# Changing a nanobody against a DUF2116 family Zn-ribbon protein

The target is a DUF2116 family Zn-ribbon domain-containing protein from Bacteroidota.

Target sequence: MEPATTRPCLACGKPVKGRIDKKFCDDYCRNVYNNQTKLDESTLVRQIINTLKKNRRILADFLGDKGITKVAKTKLLQAGFQFSYHTHQYVNQKGDIYFFCFEYGYLPLESDWYLLVKRKEEKKEQ

Starting nanobody, numbered sequentially along its chain: QVQLVETGGGLVQAGGSLRLSCVASGGTSNINLIGWFRQAPGKERDFVAGILTNTGRTYYQDSVKGRFTISRDNAKNTVYLQMNSLKPEDTAVYYCKASLIPYGLGLTVKKVWGRGTLVTVSS

Modelled complex:
């Protein structure tokens, strides 16, 4: 027989009566807690995603309609590009490391230049 | 500051195997990509295989895929290249290369090369 216990509600802090595994006063408190937890986690994720999306837009703007172009590091920095934020890396057959913000990539070149590329969609034959 | 030392080269018959080792020392925490290039007489250095340190993902030149395997021992700061089914066209000086991404506002990729180890594959 479990003893009667009182524990603070995880949402409001008021005593919770009942079984030892009960964490919330009611469904309202449970929902408030769950929503606040999701908001806190999403703020960090949203900030990272927004930075990646900004980088993606900057790369797209410099590329325009081209599939490849060269740009100086200073121009990328002036646009607010953050080089540490990329979604993935790719190593080509020559051993070059491309850094991608989604479908747009950048490859460090000599003398603080970057080669910008747009990844072509992989095509699957029927 | 990063230094790379290759070992394991030598003479081997076609169809044989060798394992190359590359020991990295110094400020190795900045290494992003480490792997192998080779240079045959009169040719440029060609990429052979590489491994990304953050994901462990491996990459291979098409001509060696299926025959060569790159691996890494983090505890020993050592990268290996297992070369099987060797062909005379694999004869080259094999170089370990590290690409470093130091701290800063931009991605400045610094390249460090080892001294190389000779692999000779006889027919």
């Amino acid at each position: 027989m479990e003893p009667a216990t009182t524990r603070p509600c995880l949402a409001c802090g008021k005593p919770v009566k009942g079984r030892i595994d009960k964490k919330f006063c009611d469904d309202y408190c449970r929902n408030v807690y769950n929503n606040q937890t999701k908001l806190d986690e999403s703020t960090l994720v949203r900030q990272i995603i927004n930075t990646l999306k900004k980088n993606r837009r900057i790369l797209a703007d410099f590329l325009g309609d081209k599939g490849i172009t060269k740009v100086a590091k200073t121009k990328l920095l002036q646009a607010g590009f953050q080089f540490s934020y990329h979604t993935h890396q790719y190593v080509n057959q020559k051993g070059d490391i491309y850094f991608f913000c989604f479908e747009y990539g950048y490859l460090p070149l000599e003398s603080d230049w970057y080669l910008l590329v747009k990844r072509k969609e992989e095509k699957k034959e029927q | 500051q990063v230094q790379l030392v290759e070992t394991g080269g030598g003479l081997v018959q076609a169809g044989g195997s060798l394992r190359l080792s590359c020991v990295a020392s110094g400020g190795t925490s900045n290494i992003n990509l480490i792997g192998w290039f080779r240079q045959a007489p009169g040719k440029e250095r060609d990429f052979v295989a590489g491994i990304l340190t953050n994901t462990g993902r491996t990459y291979y030149q098409d001509s060696v895929k299926g025959r060569f395997t790159i691996s890494r021992d983090n505890a020993k700061n050592t990268v290996y290249l297992q070369m099987n089914s060797l062909k005379p066209e694999d004869t080259a000086v094999y170089y370990c290369k590290a690409s470093l991404i130091p701290y800063g506002l931009g991605l400045t990729v610094k390249k460090v090369w080892g001294r190389g180890t000779l692999v000779t594959v006889s027919s």

Every structure and binding outcome here is a computed prediction, not a laboratory measurement.

## Trial 1: L107D

Changing the starting nanobody by L107D, in CDR3, gives a poorer predicted binder. The leucine lies against the target's F83, F99 and Y106, while its backbone hydrogen-bonds to target Y114. With aspartate, the model cannot place the binder reliably. A short, charged side chain is probably costly to bury among these aromatic rings. The starting design remains the incumbent, the best so far and the basis for the next change.

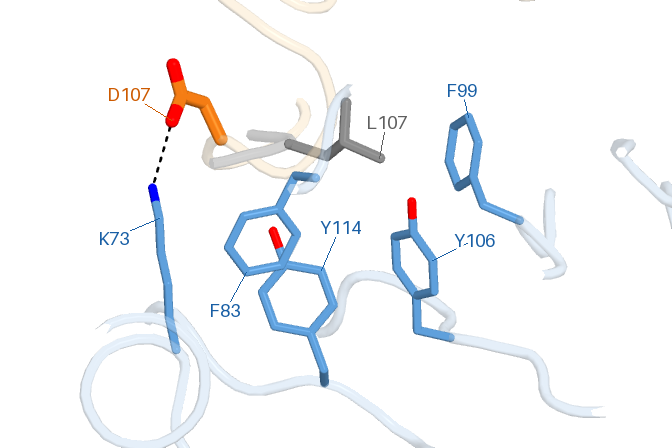
L107D with target K73, F83, F99, Y106 and Y114; close-ups show the old side chain in gray, the new in orange and target residues in blue. Each close-up shows one of several predicted models, with close polar atoms joined by dashes; the text goes by what most predictions agree on, which may be fewer bonds.

## Trial 2: L33K

L33K, in CDR1, is strongly disfavored by the calculation. The incumbent's leucine rests on V91 and I97 in the target's strands, whereas the lysine variant finds no dependable binding position. Those nonpolar side chains cannot replace the water around a charge, which may explain the loss. Leucine stays.

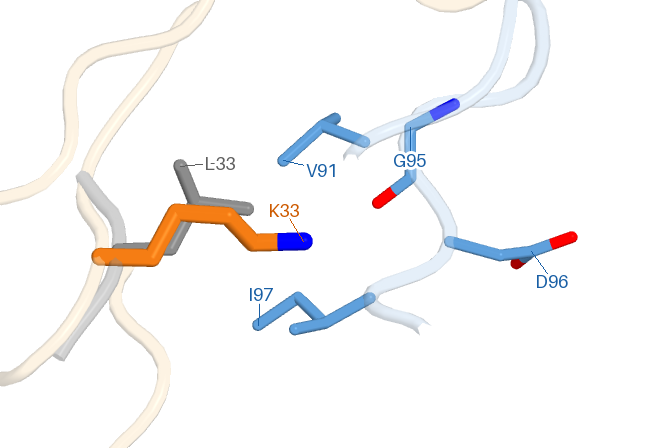
L33K, with the variant overlaid on the earlier design's pose, beside target V91, G95, D96 and I97.

## Trial 3: S99D

The CDR3 change S99D comes out ahead in the prediction and gives a new incumbent. Serine and aspartate both only graze target I97, so the direct contact does not explain the gain. Elsewhere, binder Y59 now leans on target Y90. Aspartate may act indirectly, by adjusting how the binder sits.

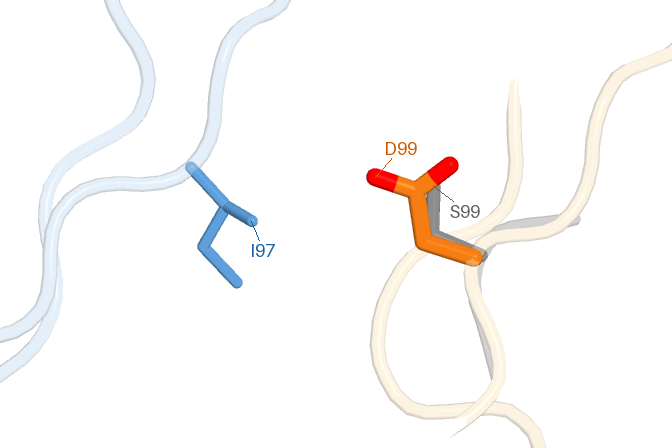
S99D beside target I97.

## Trial 4: V109I

V109I, in CDR3, leaves predicted binding about the same. Valine contacts target P108, and the longer isoleucine reaches target F99 as well. Binder D99 also settles against target I97. The added contacts bring no clear benefit, suggesting that either branched hydrophobic side chain serves here. The incumbent keeps valine.

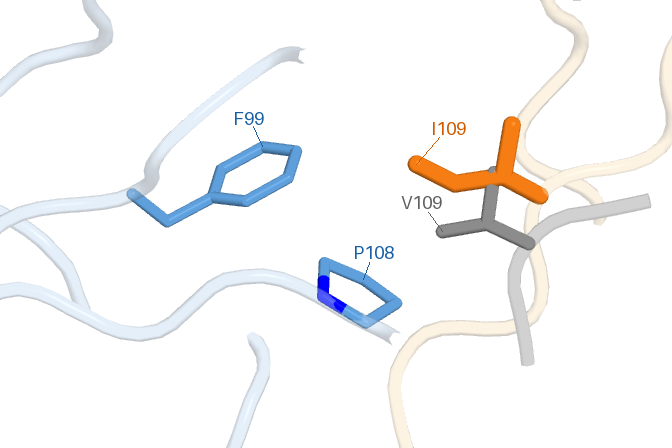
V109I with target F99 and P108.

## Trial 5: R57N and L105G

Together, R57N in CDR2 and L105G in CDR3 are predicted to improve binding, and both are carried forward. Neither arginine nor asparagine at position 57 consistently reaches the target. Binder L105 brushes target F83, a contact that glycine gives up, while binder D99 now sits more closely against target I97.

These contacts leave the gain largely unexplained. Glycine might let CDR3 bend more comfortably, or removing a positive charge might help, but the trial cannot separate the two changes.

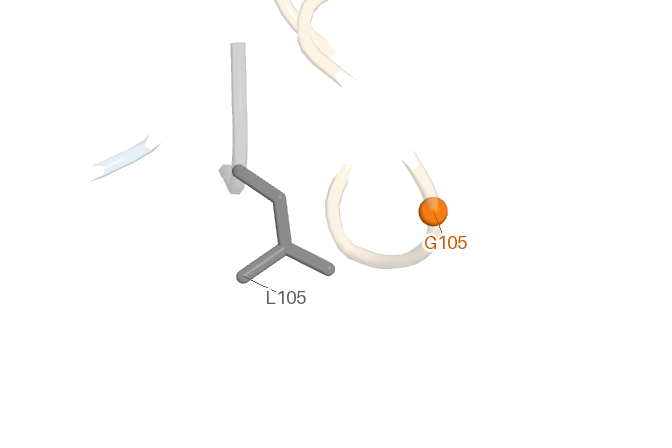
L105G, with the old binder overlaid on the new pose and no target residue near enough to draw.

## Trial 6: N32M

With N32M in CDR1, the nanobody is much less likely to bind, by the model. Asparagine hydrogen-bonds to target Q89. Methionine loses that bond and, as the binder shifts position, only skims target L52. The binder's own L52 leaves target Q89, and binder I101 and L107 part from target F99 and F83, respectively.

The short amide probably helps align the interface, a job that a flexible, nonpolar side chain is ill equipped to do. N32 is retained.

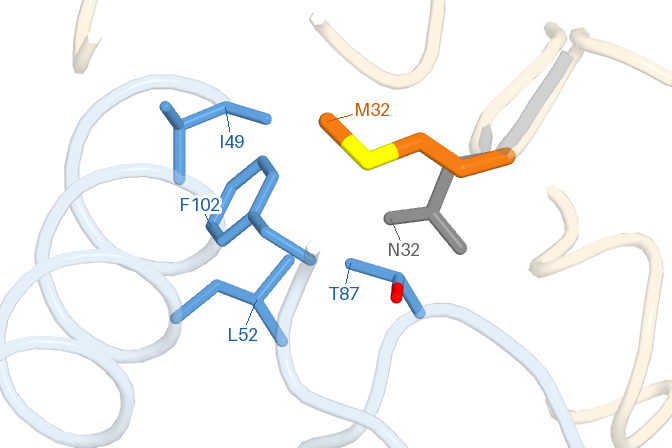
N32M, with the old binder overlaid on the new pose, near target I49, L52, T87 and F102.

## Trial 7: N54S

The calculation disfavors N54S, in CDR2, and the incumbent stands. Binder N54 also hydrogen-bonds to target Q89, but serine makes only a glancing contact here. Serine can form hydrogen bonds, yet its shorter reach may make this one harder to maintain.

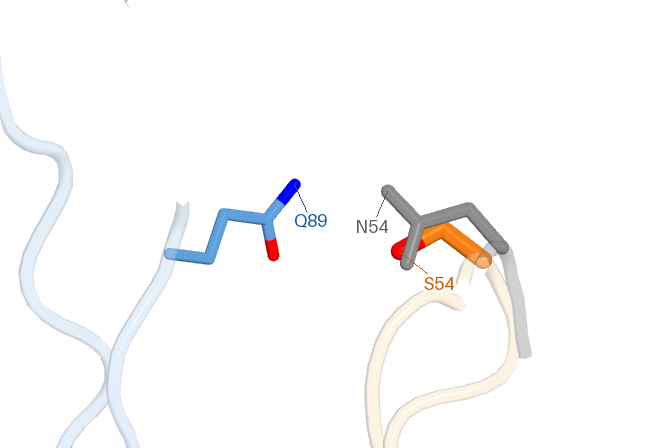
N54S beside target Q89.

## Trial 8: N54K and V109A

Pairing N54K in CDR2 with V109A in CDR3 is predicted to impair binding, so neither is kept. Lysine stays near target Q89 without asparagine's hydrogen bond. Valine lightly contacts target F99 and P108 in this incumbent, and alanine keeps only the touch on P108. The backbone of binder G106 gains a hydrogen bond to target K73, but binder L107 loses target F83.

The missing bond to Q89 echoes trial 7, although the smaller side chain at 109 could also contribute.

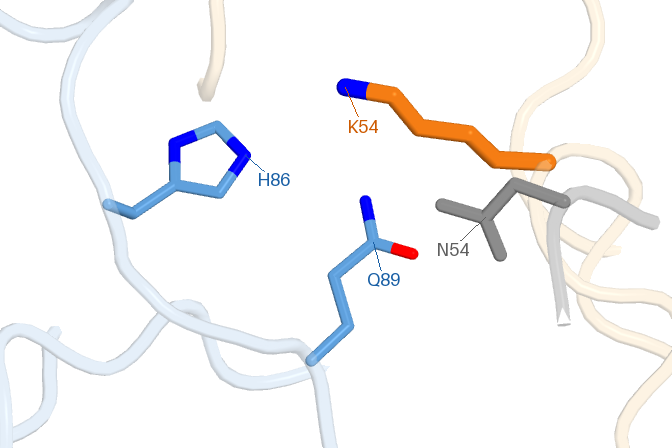
N54K with target H86 and Q89.

## Trial 9: Y59V and I101Y

The variant carrying Y59V in CDR2 and I101Y in CDR3 comes out far behind in the prediction and is set aside. Binder Y59 spans target Y90 and V91, while valine reaches only V91. At position 101, tyrosine meets target F99 as isoleucine does. Hydrogen bonds also disappear between binder N54 and target Q89, and between the side chain of framework D62 and target Q93.

Shrinking one side chain while enlarging another may disturb the fit across the interface, though neither change can be blamed alone.

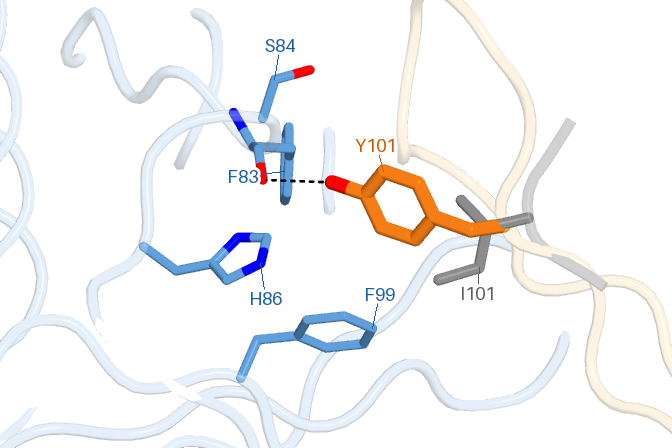
I101Y with target F83, S84, H86 and F99.

## Trial 10: Y59F

Y59F, in CDR2, yields a poorer predicted binder, and tyrosine stays. Phenylalanine keeps the contacts with target Y90 and V91. Elsewhere, framework F47 gains target V91, while binder D99 loosens from target I97.

Only a hydroxyl has been removed, so that group appears to matter. It has no evident hydrogen-bond partner on the target, however, and the contacts do not show why it helps.

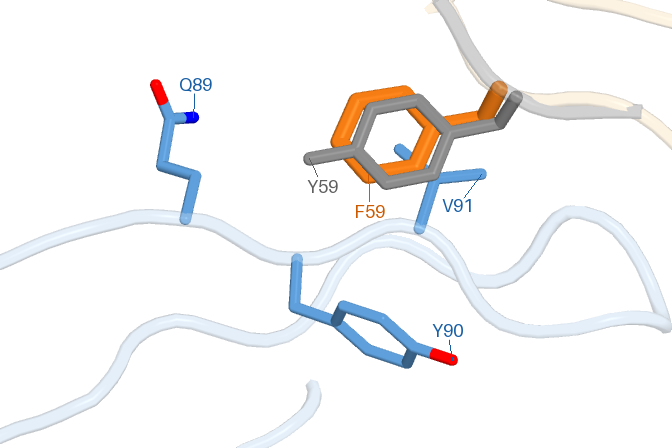
Y59F with target Q89, Y90 and V91.

## Trial 11: D99I

D99I, in CDR3, is predicted to impair binding severely. Aspartate lies against target I97, but the isoleucine variant docks differently, with the new side chain on target V45. Although a nonpolar neighbor might seem to invite a nonpolar partner, this position may need a small polar residue to support the loop's shape. The incumbent keeps D99.

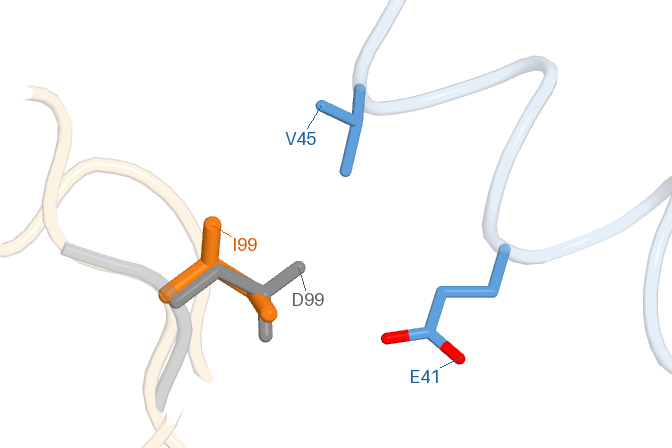
D99I, with the old binder overlaid on the new pose, near target E41 and V45.

## Trial 12: P102N

P102N, in CDR3, is favored by the calculation, and this variant becomes the incumbent. Neither proline nor asparagine makes lasting contact with the target. The difference appears next door, where binder Y103 now rests against target F83 and S84 and hydrogen-bonds to target H86.

Proline restricts the backbone, so replacing it plausibly lets the tyrosine turn toward this target loop. A residue can shape an interface without being part of it.

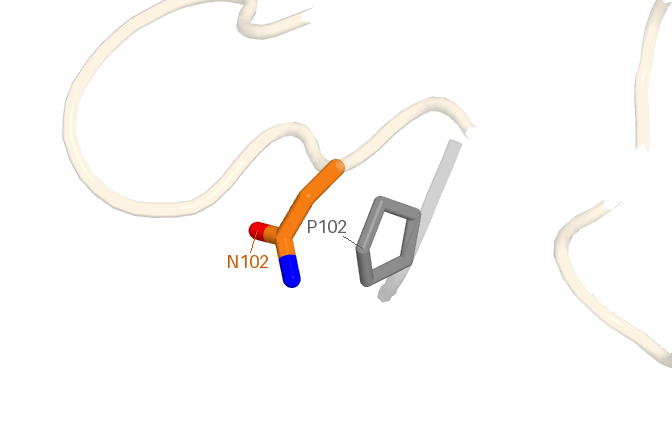
P102N, with no target residue near enough to draw.

## Trial 13: G106N

G106N, also in CDR3, comes out behind in the prediction, and glycine is retained. Glycine only brushes target K73, F83 and Y114. Asparagine presses against K73 and F83 and hydrogen-bonds to Y114, which looks attractive locally.

Its neighbors pay for this, however. Binder Y103 loses its hydrogen bond to target H86, the backbone of binder G105 loses its bond to target K73, and binder L107 leaves target Y106. Glycine's small size or flexibility probably lets the surrounding loop fit.

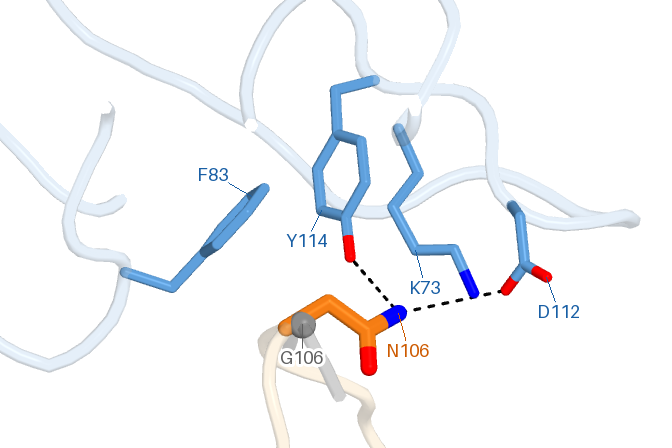
G106N with target K73, F83, D112 and Y114.

## Trial 14: N54Y

By the model, N54Y in CDR2 makes the nanobody less likely to bind. The hydrogen bond to target Q89 disappears, and tyrosine finds no stable partner in its place. The bulky ring seems unable to put a polar group where the compact amide does. The incumbent is unchanged.

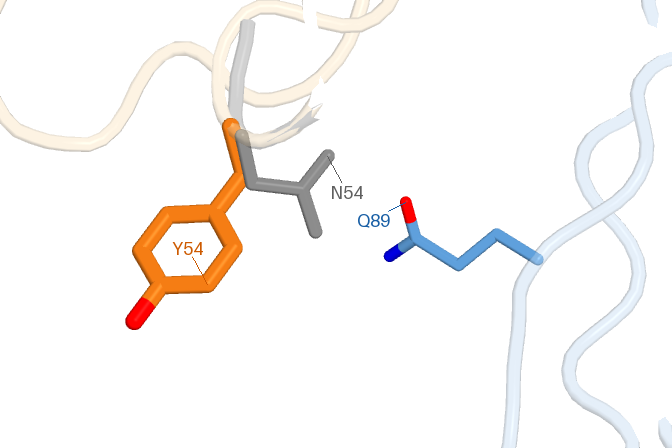
N54Y beside target Q89.

## Trial 15: D99M

A far poorer predicted binder results from D99M in CDR3, so aspartate stays. The incumbent holds D99 against target I97, whereas the methionine variant has no reliable placement. Both branched isoleucine and flexible methionine fare badly here, strengthening the inference that this position needs a small polar side chain.

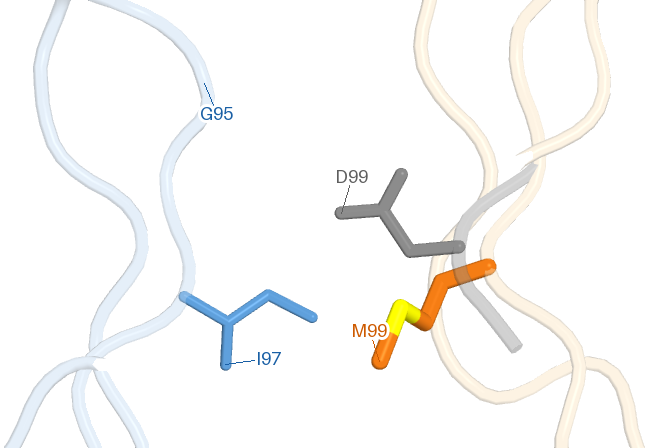
D99M, with the variant overlaid on the earlier design's pose, beside target G95 and I97.

## Trial 16: L33I and N54Y

The calculation strongly disfavors L33I in CDR1 combined with N54Y in CDR2, and neither is adopted. Isoleucine keeps leucine's contacts with target V91 and I97, while tyrosine again forfeits the bond to target Q89. The binder also moves, separating its L52 from target V91 and its Y59 from target Y90.

N54Y alone costs less against the same incumbent, so L33I appears to add harm, at least in this pairing. Branching nearer the backbone may alter the fit against the target's strands.

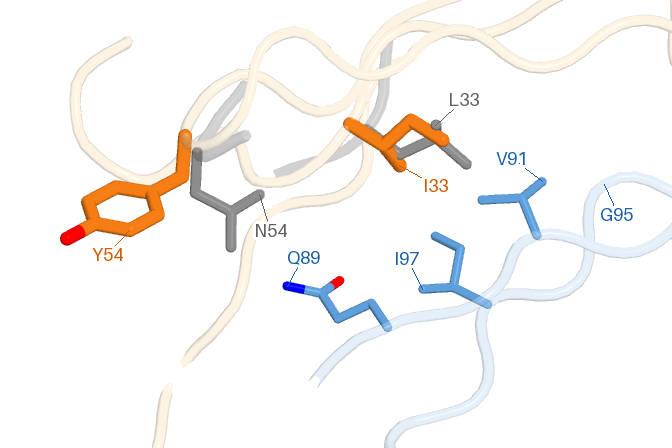
L33I and N54Y with target Q89, V91, G95 and I97.

## Trial 17: N54S and Y103R

Combining N54S in CDR2 with Y103R in CDR3 is predicted to impair binding, and the incumbent stands. This time serine preserves the hydrogen bond to target Q89. Arginine merely skims target S84 and H86, giving up tyrosine's close fit with target F83 and S84 and its bond to H86. Binder L107 also loses target P108.

Losing the aromatic ring is a plausible cause, but N54S is disfavored by itself in trial 7, so Y103R cannot be singled out.

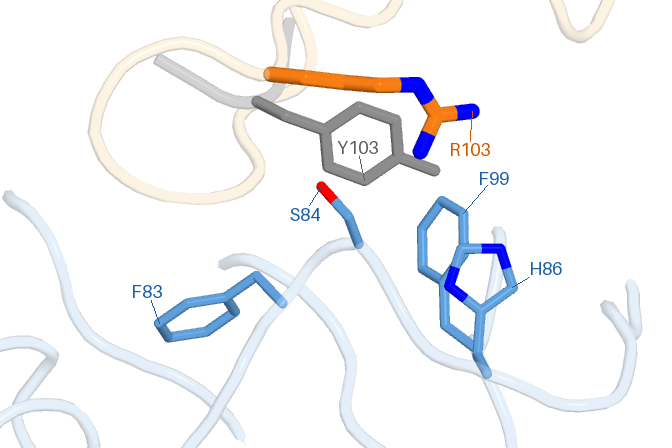
Y103R with target F83, S84, H86 and F99.

## The resulting design

The best design is the incumbent from trial 12, carrying R57N, S99D, P102N and L105G. It is a far better predicted binder than the starting nanobody, and its interface is modelled with confidence.

Final sequence: QVQLVETGGGLVQAGGSLRLSCVASGGTSNINLIGWFRQAPGKERDFVAGILTNTGNTYYQDSVKGRFTISRDNAKNTVYLQMNSLKPEDTAVYYCKADLINYGGGLTVKKVWGRGTLVTVSS

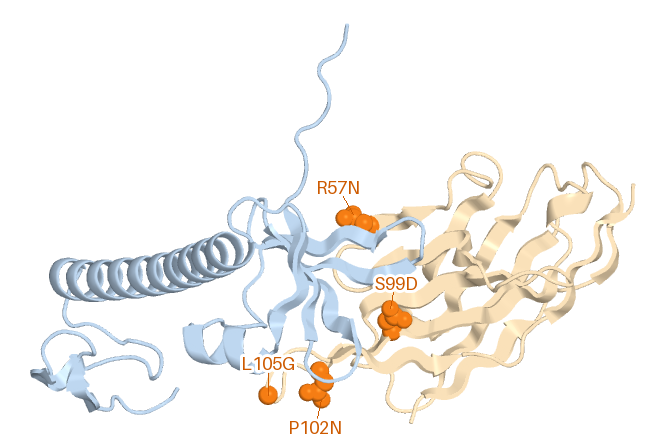
The whole final complex, with the target in pale blue, the binder in pale orange and side chains that differ from the start as orange spheres.

## What this target wants from a binder

Along the target's strands, the predictions favor compact hydrogen-bonding groups beside closely fitted hydrophobic ones. Binder N32 and N54 offer amides to target Q89, binder L33 covers target V91 and I97, and binder Y59 spans target Y90 and V91, with tyrosine preferred even over phenylalanine. Binder L52 meets target Q89 and V91, and framework F47, Y60 and D62 engage the target's Q93 to G95 stretch, though these binder positions go untested.

At the aromatic patch formed by target F83, F99 and Y106, the predictions favor a hydrophobic L107 in CDR3, flanked by I101 and by valine or isoleucine at 109. Binder Y103 extends the interface to target S84 and H86, and the loop's backbone bonds to target K73 and Y114. The preferred supporting residues in CDR3 are small or polar: D99, N102, G106 and G105, the last tested only together with N57. The gains seem to come from positioning neighboring residues more than from adding bulk.

The predictions argue against aspartate at binder position 107, lysine at 33, large nonpolar residues at 32 or 99, the tested replacements for N54, and extra bulk at 106. They favor judging a change across the whole interface, since a new local contact can cost its neighbors theirs.